This site on a NUDIX hydrolase from Trueperaceae asks a binder to handle two kinds of chemistry at once. Its strands offer hydrophobic side chains to bury, while a neighbouring loop is rich in glutamates, whose charges need either water or polar partners. The binder is a nanobody (VHH). All structures here are predicted, and every binding outcome is computed from them rather than measured.

Target sequence: MSDEILFEGRVIRVAKRSGRWEVVFHAPAVCVLALRGERGREEVLLVEQLRPAVGQVTWELPAGLVDPGETPAAAARRELAEEVGLAGTLTQLAEVYSSPGFTDEKVTLFMATDLHTVARAGGDEGEEVAFAWRPLRETWARVAAGEVASSAPTLLGLTYALGRAGALAEPS

Starting nanobody: EVQLVESGGGLVQAGESLRLSCAASGSDRGFLLMGWYRQPPGKQREGVAAISLRGTTFYAESVKGRFAISKANAKNTVYLQMNSLRPEDTAVYYCKVSRDFEDYWGQGTQVTVSS

Structure prediction before any mutation:
Amino acid sequence: MSDEILFEGRVIRVAKRSGRWEVVFHAPAVCVLALRGERGREEVLLVEQLRPAVGQVTWELPAGLVDPGETPAAAARRELAEEVGLAGTLTQLAEVYSSPGFTDEKVTLFMATDLHTVARAGGDEGEEVAFAWRPLRETWARVAAGEVASSAPTLLGLTYALGRAGALAEPS
Amino acid sequence: EVQLVESGGGLVQAGESLRLSCAASGSDRGFLLMGWYRQPPGKQREGVAAISLRGTTFYAESVKGRFAISKANAKNTVYLQMNSLRPEDTAVYYCKVSRDFEDYWGQGTQVTVSS
């Protein structure tokens, strides 16, 4: 297999593979399902941000790129601390390709629980990004219905959270 | 509560221009995205143009090069300059702004372009 590089940007590279396939190379990413609250009343941390690639405001789980030489778990911990100011217990839930029909971007999904506040390192205020705790069930319903633009890793994480909560629910 | 007031619609001839305005009241903070949608007669509402908090603009292909979106941050006001209007631009135009996990819609303003 041979790759002819067609474009090299700061975030992606684009190649023609074997004279035939258009392939986008992208760094690995992480995505964090941060949960809090009691069973039946769980909240999930969401990011509201503009995504220029789709020209829409999305609701997504917090996410970031894995730096060279960094493990996905270390990246998830760093992004949660730097962007949100939280630390907690991380559990890896999944590792998936975001869109393997054209890109090698891999996303590792983590769940974060037992959360506590830490000093936030970055996060100035040029706010095309907002964070809020949102009701898990309502958020899942709106994303799944297409009422708000979102990402596949986000829907996967929200669905994981609902499945886990349902498996733990007790009749009274 | 955020309230949107749209203005600037009307009847014009093909080739002429209009400028739509949408002022957001009840808020002293900017919006993550401000934009315009339109609903042509008998068709679904479609996106026209949007501008982000930092000034990044987005346009539907059908209006690119003819329409220009801009904003006045101090007034929480978004504008749509519509040049070289065509009969197919006839629609009700709606302002939409997004912030704090909420979308706010204007009531719409009619734009009619006669041939």
């Amino acid at each position: 297999m041979s790759d002819e590089i067609l474009f090299e940007g700061r975030v992606i590279r684009v190649a023609k593979r074997s004279g035939r396939w258009e392939v986008v190379f992208h760094a690995p990413a992480v995505c964090v399902l941060a949960l809090r609250g009691e069973r039946g009343r769980e909240e999930v941390l969401l990011v509201e941000q503009l995504r220029p690639a789709v020209g829409q405001v999305t609701w997504e789980l917090p996410a970031g790129l894995v730096d060279p030489g960094e493990t996905p778990a270390a990246a998830a911990r760093r992004e949660l601390a730097e962007e949100v100011g939280l630390a907690g217990t991380l559990t890896q839930l999944a590792e998936v390709y975001s869109s393997p029909g054209f890109t090698d971007e891999k996303v590792t999904l983590f769940m974060a629980t037992d959360l506590h506040t830490v000093a936030r390192a970055g996060g100035d205020e040029g706010e095309e990004v907002a964070f809020a705790w949102r009701p898990l069930r309502e958020t899942w319903a709106r994303v799944a219905a297409g009422e708000v633009a979102s990402s596949a890793p986000t829907l996967l994480g929200l669905t994981y959270a609902l499945g886990r909560a349902g498996a733990l629910a007790e009749p009274s | 509560e955020v309230q949107l007031v749209e203005s600037g619609g009307g009847l014009v001839q093909a080739g002429e221009s209009l400028r739509l305005s949408c002022a957001a009241s009840g808020s002293d903070r900017g919006f993550l995205l401000m934009g315009w949608y339109r609903q042509p007669p008998g068709k679904q509402r479609e996106g026209v143009a949007a501008i982000s908090l930092r000034g990044t603009t987005f346009y539907a292909e059908s209006v690119k090069g003819r329409f220009a979106i801009s904003k006045a941050n101090a007034k929480n006001t978004v504008y749509l300059q519509m040049n070289s209007l065509r009969p197919e631009d006839t629609a009700v135009y709606y302002c939409k702004v997004s912030r704090d996990f909420e979308d706010y819609w204007g009531q719409g303003t009619q734009v009619t372009v006669s041939s």

Numbering is sequential along each chain and follows no antibody scheme. In the starting model, CDR1 and CDR2 span the strands and the acidic loop, while the binder's F101 in CDR3 nestles among target L46, V47, E48, W59, F131, A132 and R134. Each variant is made from, and compared with, the best design so far, called the reference.

## Variant 1

L53->F and R54->N change residues lying against target E128, and F101->H changes the ring beside target W59. The variant is predicted to bind far more weakly, and no reliable pose emerges. Polar histidine may suit the hydrophobic surroundings poorly, but the three effects cannot be separated.

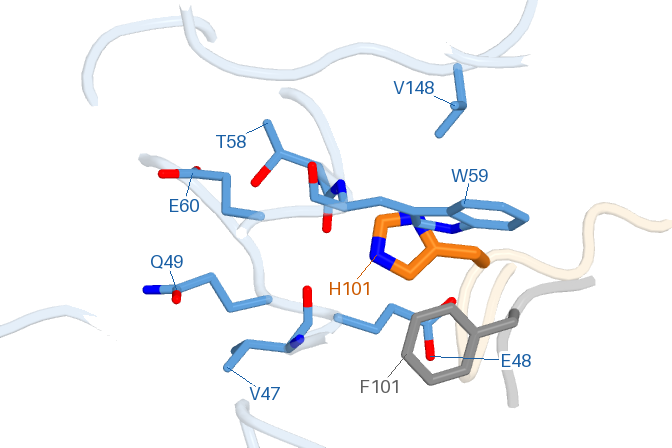
F101->H overlaid on the reference pose, with the old side chain gray, the new one orange and target V47, E48, Q49 and W59 among the residues in blue. Here and below, any dashes link polar atoms that lie close in one sampled model; some don't hold up in repeat predictions, and the text doesn't count them.

## Variant 2

L32->R replaces a leucine touching target E48, Q49, V57 and E128, S98->Q a serine grazing target V57, and F101->L the ring against the strands. The modelled interface deteriorates sharply. The nanobody cannot be placed with confidence, perhaps because leucine covers less surface than the ring and arginine brings charge to a packed position.

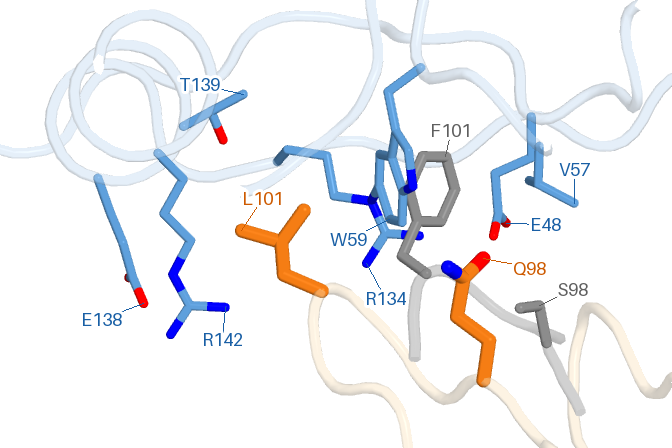
F101->L and S98->Q with target E48, V57, W59 and R134.

## Variant 3

L32->Q makes the same CDR1 leucine polar, and S52->M replaces a serine that hydrogen-bonds to target E128. This pair ranks far worse, leaving the binding mode uncertain. Methionine has no hydroxyl to offer the glutamate, which is one plausible cost.

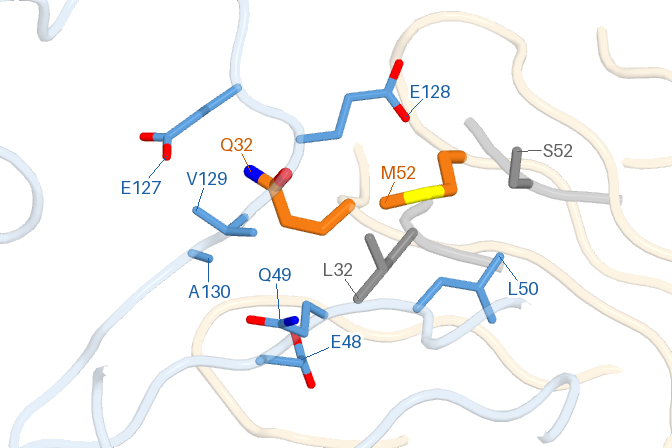
L32->Q and S52->M with target E48, Q49, L50 and E128.

## Variant 4

L53->R alters a contact with target E127 and E128. It comes with R99->Y and D100->I, whose old residues meet target E48 through a glancing contact and a backbone hydrogen bond, respectively. The combination is predicted to impair binding severely. No dependable structure explains why, but a positive charge beside the acidic loop is evidently not enough in this combination.

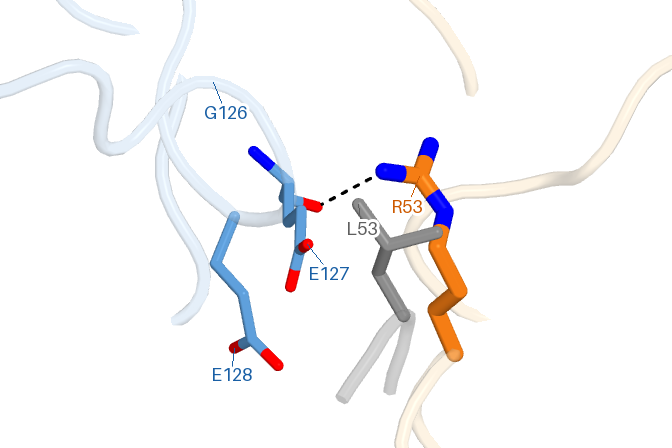
L53->R with target G126, E127 and E128.

## Variant 5

L53->F enlarges the residue against target E127 and E128, while T56->M lengthens one with no lasting target contact. The variant is predicted to bind more tightly and becomes the reference.

The new F53 rests on target E127, and M56 reaches target P52. Binder L32 and F101 pick up target L50 and A130, respectively, although binder R54 loses its backbone hydrogen bond to target E128. Added nonpolar contact from either substitution or both probably outweighs that loss.

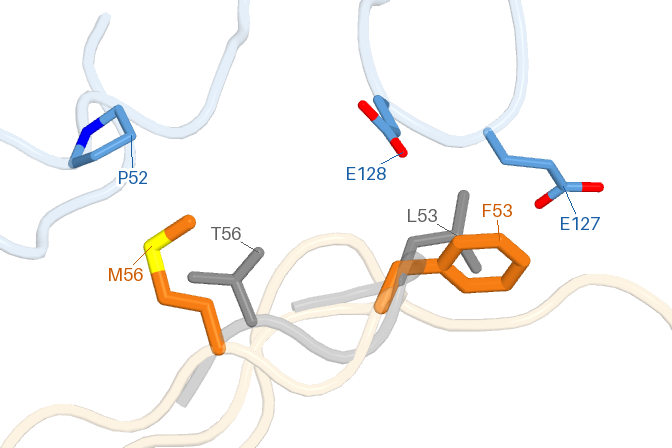
L53->F and T56->M with target P52, E127 and E128.

## Variant 6

L33->V shortens a side chain touching target L50, Q56 and V57, and F58->T removes a ring lying over target L50, P52 and G55. The modelled interface improves, and both substitutions are carried forward.

The smaller residues keep all those partners except target Q56. Binder A50 now meets target L50, binder S52 hydrogen-bonds to target E128, and binder L32 trades target Q49, L50 and V57 for V129. Less bulk may let the surfaces settle together more comfortably.

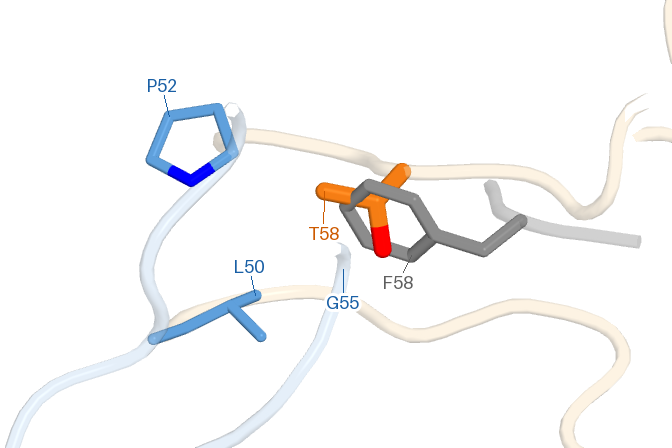
F58->T with target L50, P52 and G55.

## Variant 7

G30->E changes a residue with no persistent target contact, R54->K one that lies against target E128 and again has a backbone hydrogen bond to it, and D103->E one near the like charge of target E48. The set is predicted to stabilize the complex and becomes the reference.

Binder K54 keeps those interactions and adds a salt bridge to target E125, while binder L32 gains target A130. Neither new glutamate steadily engages the target. The salt bridge and reduced repulsion are both likely contributors.

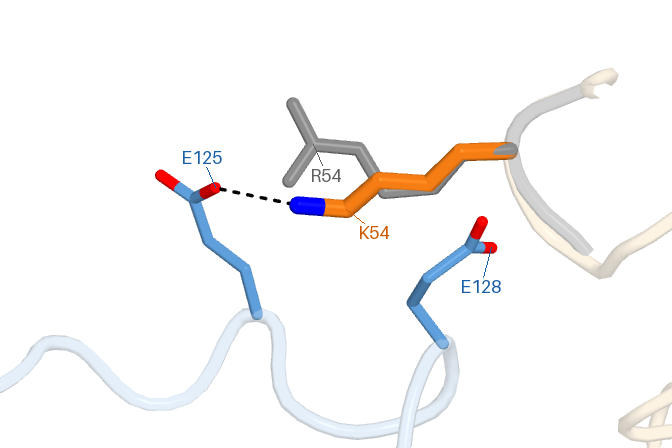
R54->K with target E125 and E128.

## Variant 8

K54->P replaces the lysine engaging target E125 and E128, while S98->N and D100->Y change residues that only brush target E48 (and V57, for the serine). The variant ranks far worse and has no well-defined pose. Proline lacks both the charge and the backbone NH of lysine, so it could undo the hold on the acidic loop.

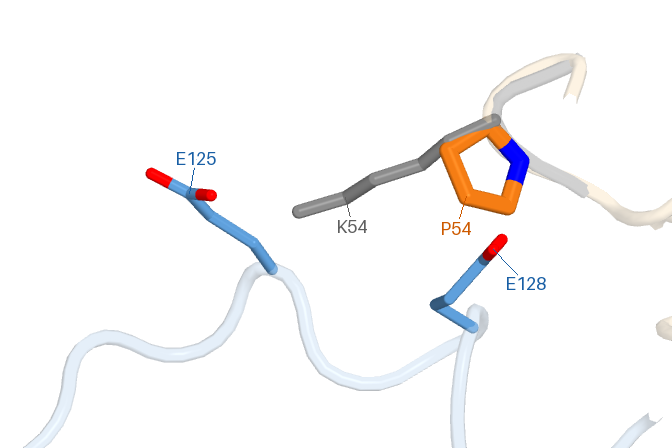
K54->P overlaid on the reference pose, with target E125 and E128.

## Variant 9

F53->T removes the ring on target E127, and F101->L the ring among target L46, W59, F131 and their neighbours. The pair is predicted to destabilize the complex greatly. The new contacts are uncertain, but these smaller side chains probably cannot replace two broad aromatic faces.

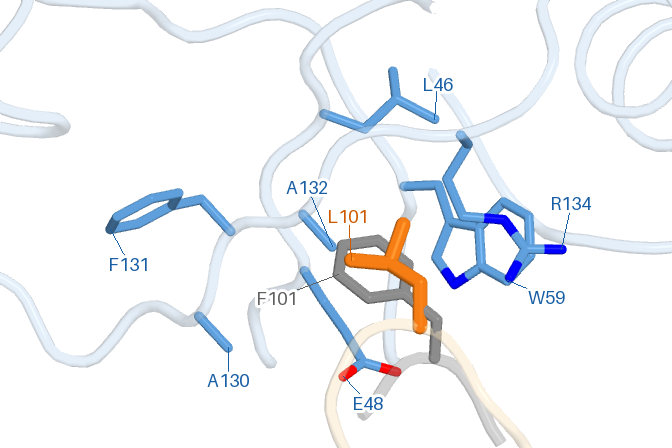
F101->L with target L46, E48, W59, F131 and R134.

## Variant 10

F53->L changes the contact with target E127, and M56->F the contact with target L50 and P52. The modelled interface deteriorates markedly.

Binder L53 keeps the backbone hydrogen bond to target E128 but touches G126 instead of E127. Binder F56 retains target P52, yet it and binder S52 and T58 all lose target L50. A rigid ring may fit there less well than flexible methionine.

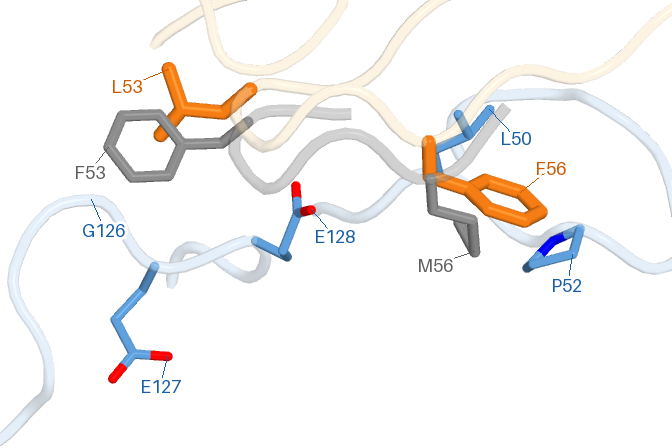
F53->L and M56->F with target L50, P52, G126, E127 and E128.

## Variant 11

S98->Y and E102->H alter residues at the fringe of target E48, and F101->H alters the ring against the strands. The variant is predicted to bind much more weakly, with no trustworthy placement. As in variant 1, histidine may be too polar, though the bulky tyrosine could also disturb CDR3.

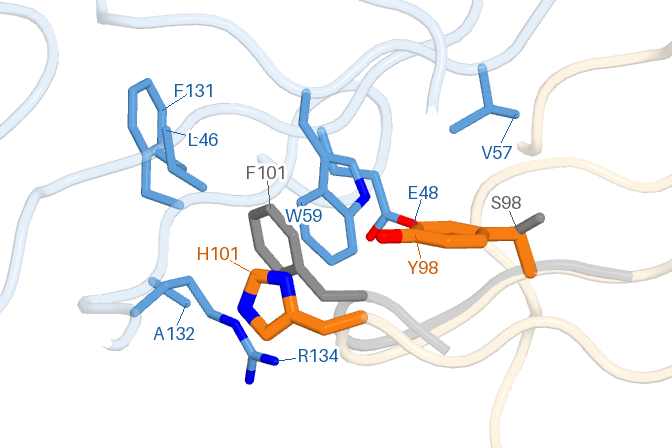
F101->H and S98->Y overlaid on the reference pose, with target L46, E48, V57 and W59.

## Variant 12

E30->G, V33->L and F53->L restore three starting residues. The glutamate has no stable partner, the valine touches target L50 and V57, and the phenylalanine touches target E127. The variant ranks far worse.

Binder L33 keeps the valine's partners, but binder L53 merely grazes target E128. Binder L32 loses target V129 and A130, and binder S52 loses target L50, suggesting a looser fit across both CDRs.

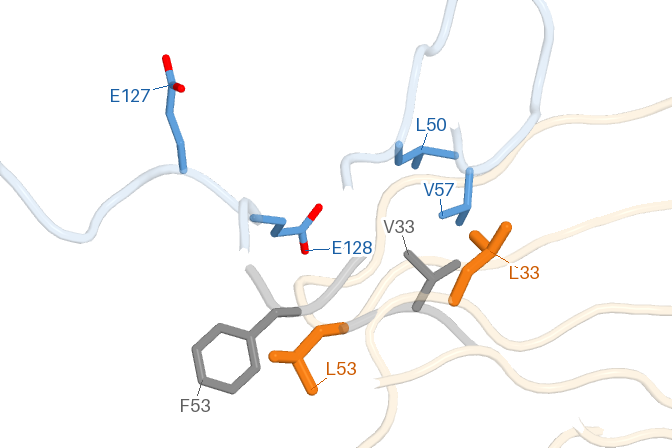
V33->L and F53->L with target L50, V57, E127 and E128.

## Variant 13

L32->R replaces the leucine against target E48, E128, V129 and A130, F53->L the ring on target E127, and E102->M a marginal contact with target E48. Together they are predicted to impair binding greatly.

Binder R32 gives up target E48 but hydrogen-bonds to the backbone of target E127. Binder L53 moves to target G126, binder M102 stays peripheral, and binder D100 gains a backbone hydrogen bond to target E48. The new bonds apparently do not repay the lost packing.

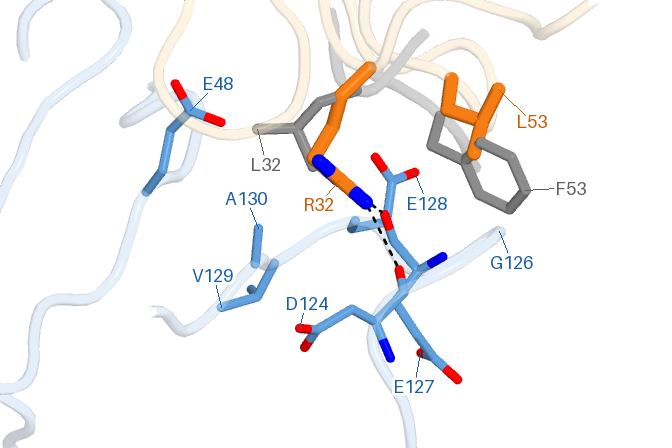
L32->R and F53->L with target E48, G126, E127, E128, V129 and A130.

## Variant 14

T58->I changes the residue over target L50, P52 and G55, D100->Y one skimming target E48, and F101->Y the ring beside target L46 and W59. The variant is predicted to bind more weakly.

The pose shifts. Binder Y101 leaves most of its old partners, pairing backbones with target F131 and touching W133. Binder Y100 hydrogen-bonds to target R120 and E128, binder I58 extends to target Q56 and V57, and binder K96 forms a salt bridge with target E48. The added hydroxyl at binder position 101 may fit the original niche poorly, though either other substitution could drive the move.

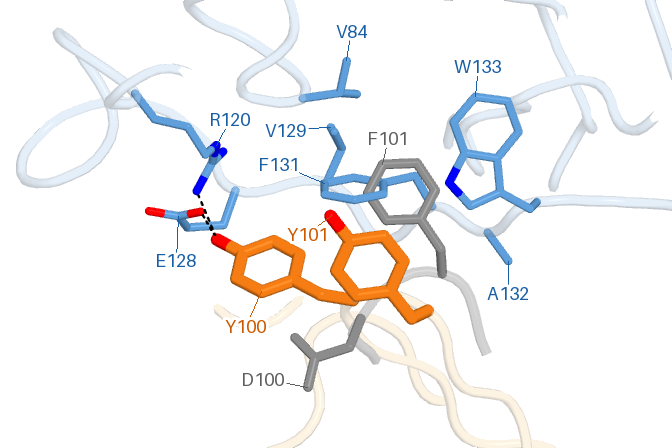
F101->Y and D100->Y, with the old binder overlaid on the new pose, beside target R120, E128, F131 and W133.

## Variant 15

E30->P changes a residue without a regular partner, alongside F53->L at target E127 and M56->F at target L50 and P52. The modelled interface deteriorates steeply. Contacts change just as in variant 10, including the retreat from target L50, so the two shared substitutions probably account for the result without the proline.

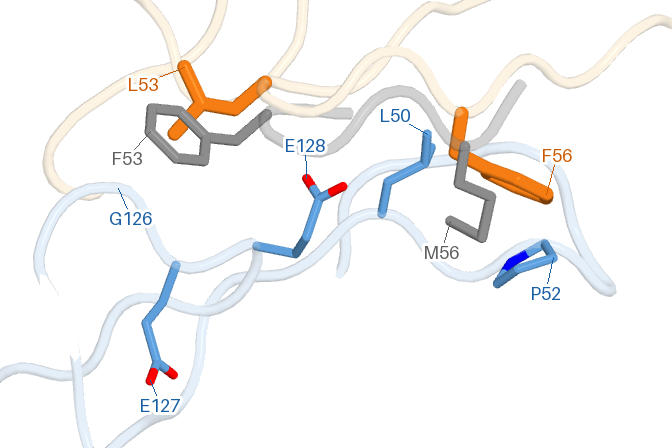
F53->L and M56->F with target L50, P52, G126, E127 and E128.

## Variant 16

L32->Y enlarges the residue between target E48 and the acidic loop, and K54->L replaces the partner of target E125. The pair is predicted to destabilize the complex severely, and the pose is unresolved. Leucine cannot form the salt bridge, and tyrosine may crowd its surroundings.

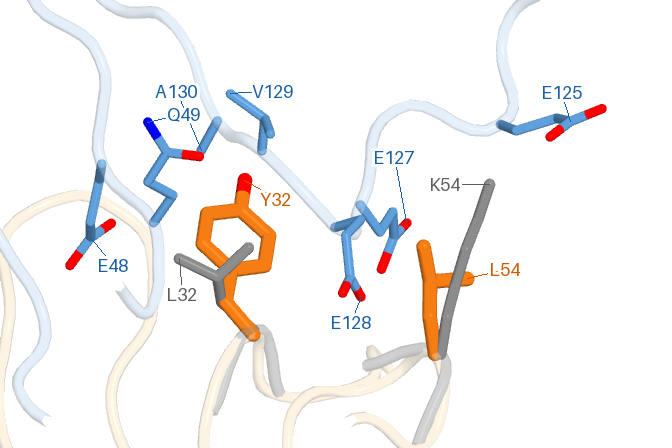
L32->Y and K54->L overlaid on the reference pose, with target E48, E125, E128, V129 and A130.

## Variant 17

K54->Y replaces the lysine at target E125 and E128, and F101->M the ring against the strands. The variant ranks far worse and yields no convincing arrangement. Losing a charge in one place and a flat ring in another probably weakens both parts of the interface.

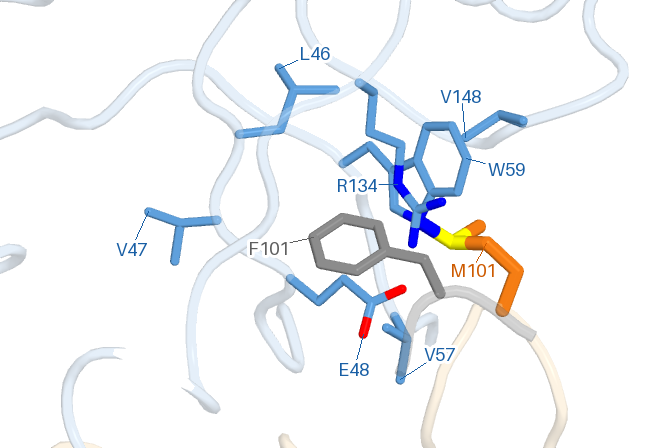
F101->M with target L46, V47, E48, W59 and R134.

## The resulting design

Variant 7 is the best overall, carrying G30->E, L33->V, L53->F, R54->K, T56->M, F58->T and D103->E. It ranks far better than the start, and its interface is predicted with confidence.

Final nanobody: EVQLVESGGGLVQAGESLRLSCAASGSDREFLVMGWYRQPPGKQREGVAAISFKGMTTYAESVKGRFAISKANAKNTVYLQMNSLRPEDTAVYYCKVSRDFEEYWGQGTQVTVSS

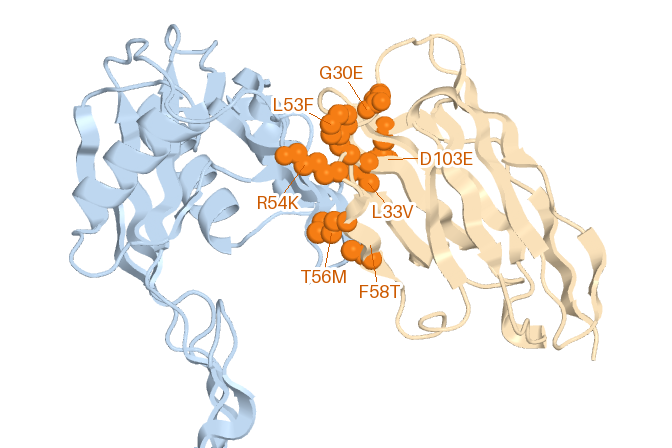
The final complex, with the target pale blue, the binder pale orange and side chains that differ from the start as orange spheres.

## What this target wants

Every variant changes several residues, so preferences at single positions are inferences. Against the strand surface around target L46, W59 and F131, the predictions favor phenylalanine at binder position 101. All variants with histidine, leucine, methionine or tyrosine there rank worse.

At the acidic loop, they favor a binder with an aromatic F53 against target E127, a small hydrogen-bonding S52 for target E128, and a positive K54 for target E125. Binder L32 links this loop to the strands, and variants that make it charged, polar or aromatic all rank far worse. Around target L50 and P52, the preferred binder residues are compact or flexible: V33, A50, T58 and M56.

The predictions argue against giving up either key phenylalanine, removing the positive charge at binder position 54, or crowding target L50. They also suggest keeping the binder's acidic side chains clear of target E48. Extra hydrogen bonds bring no predicted benefit in the variants that sacrifice established packing.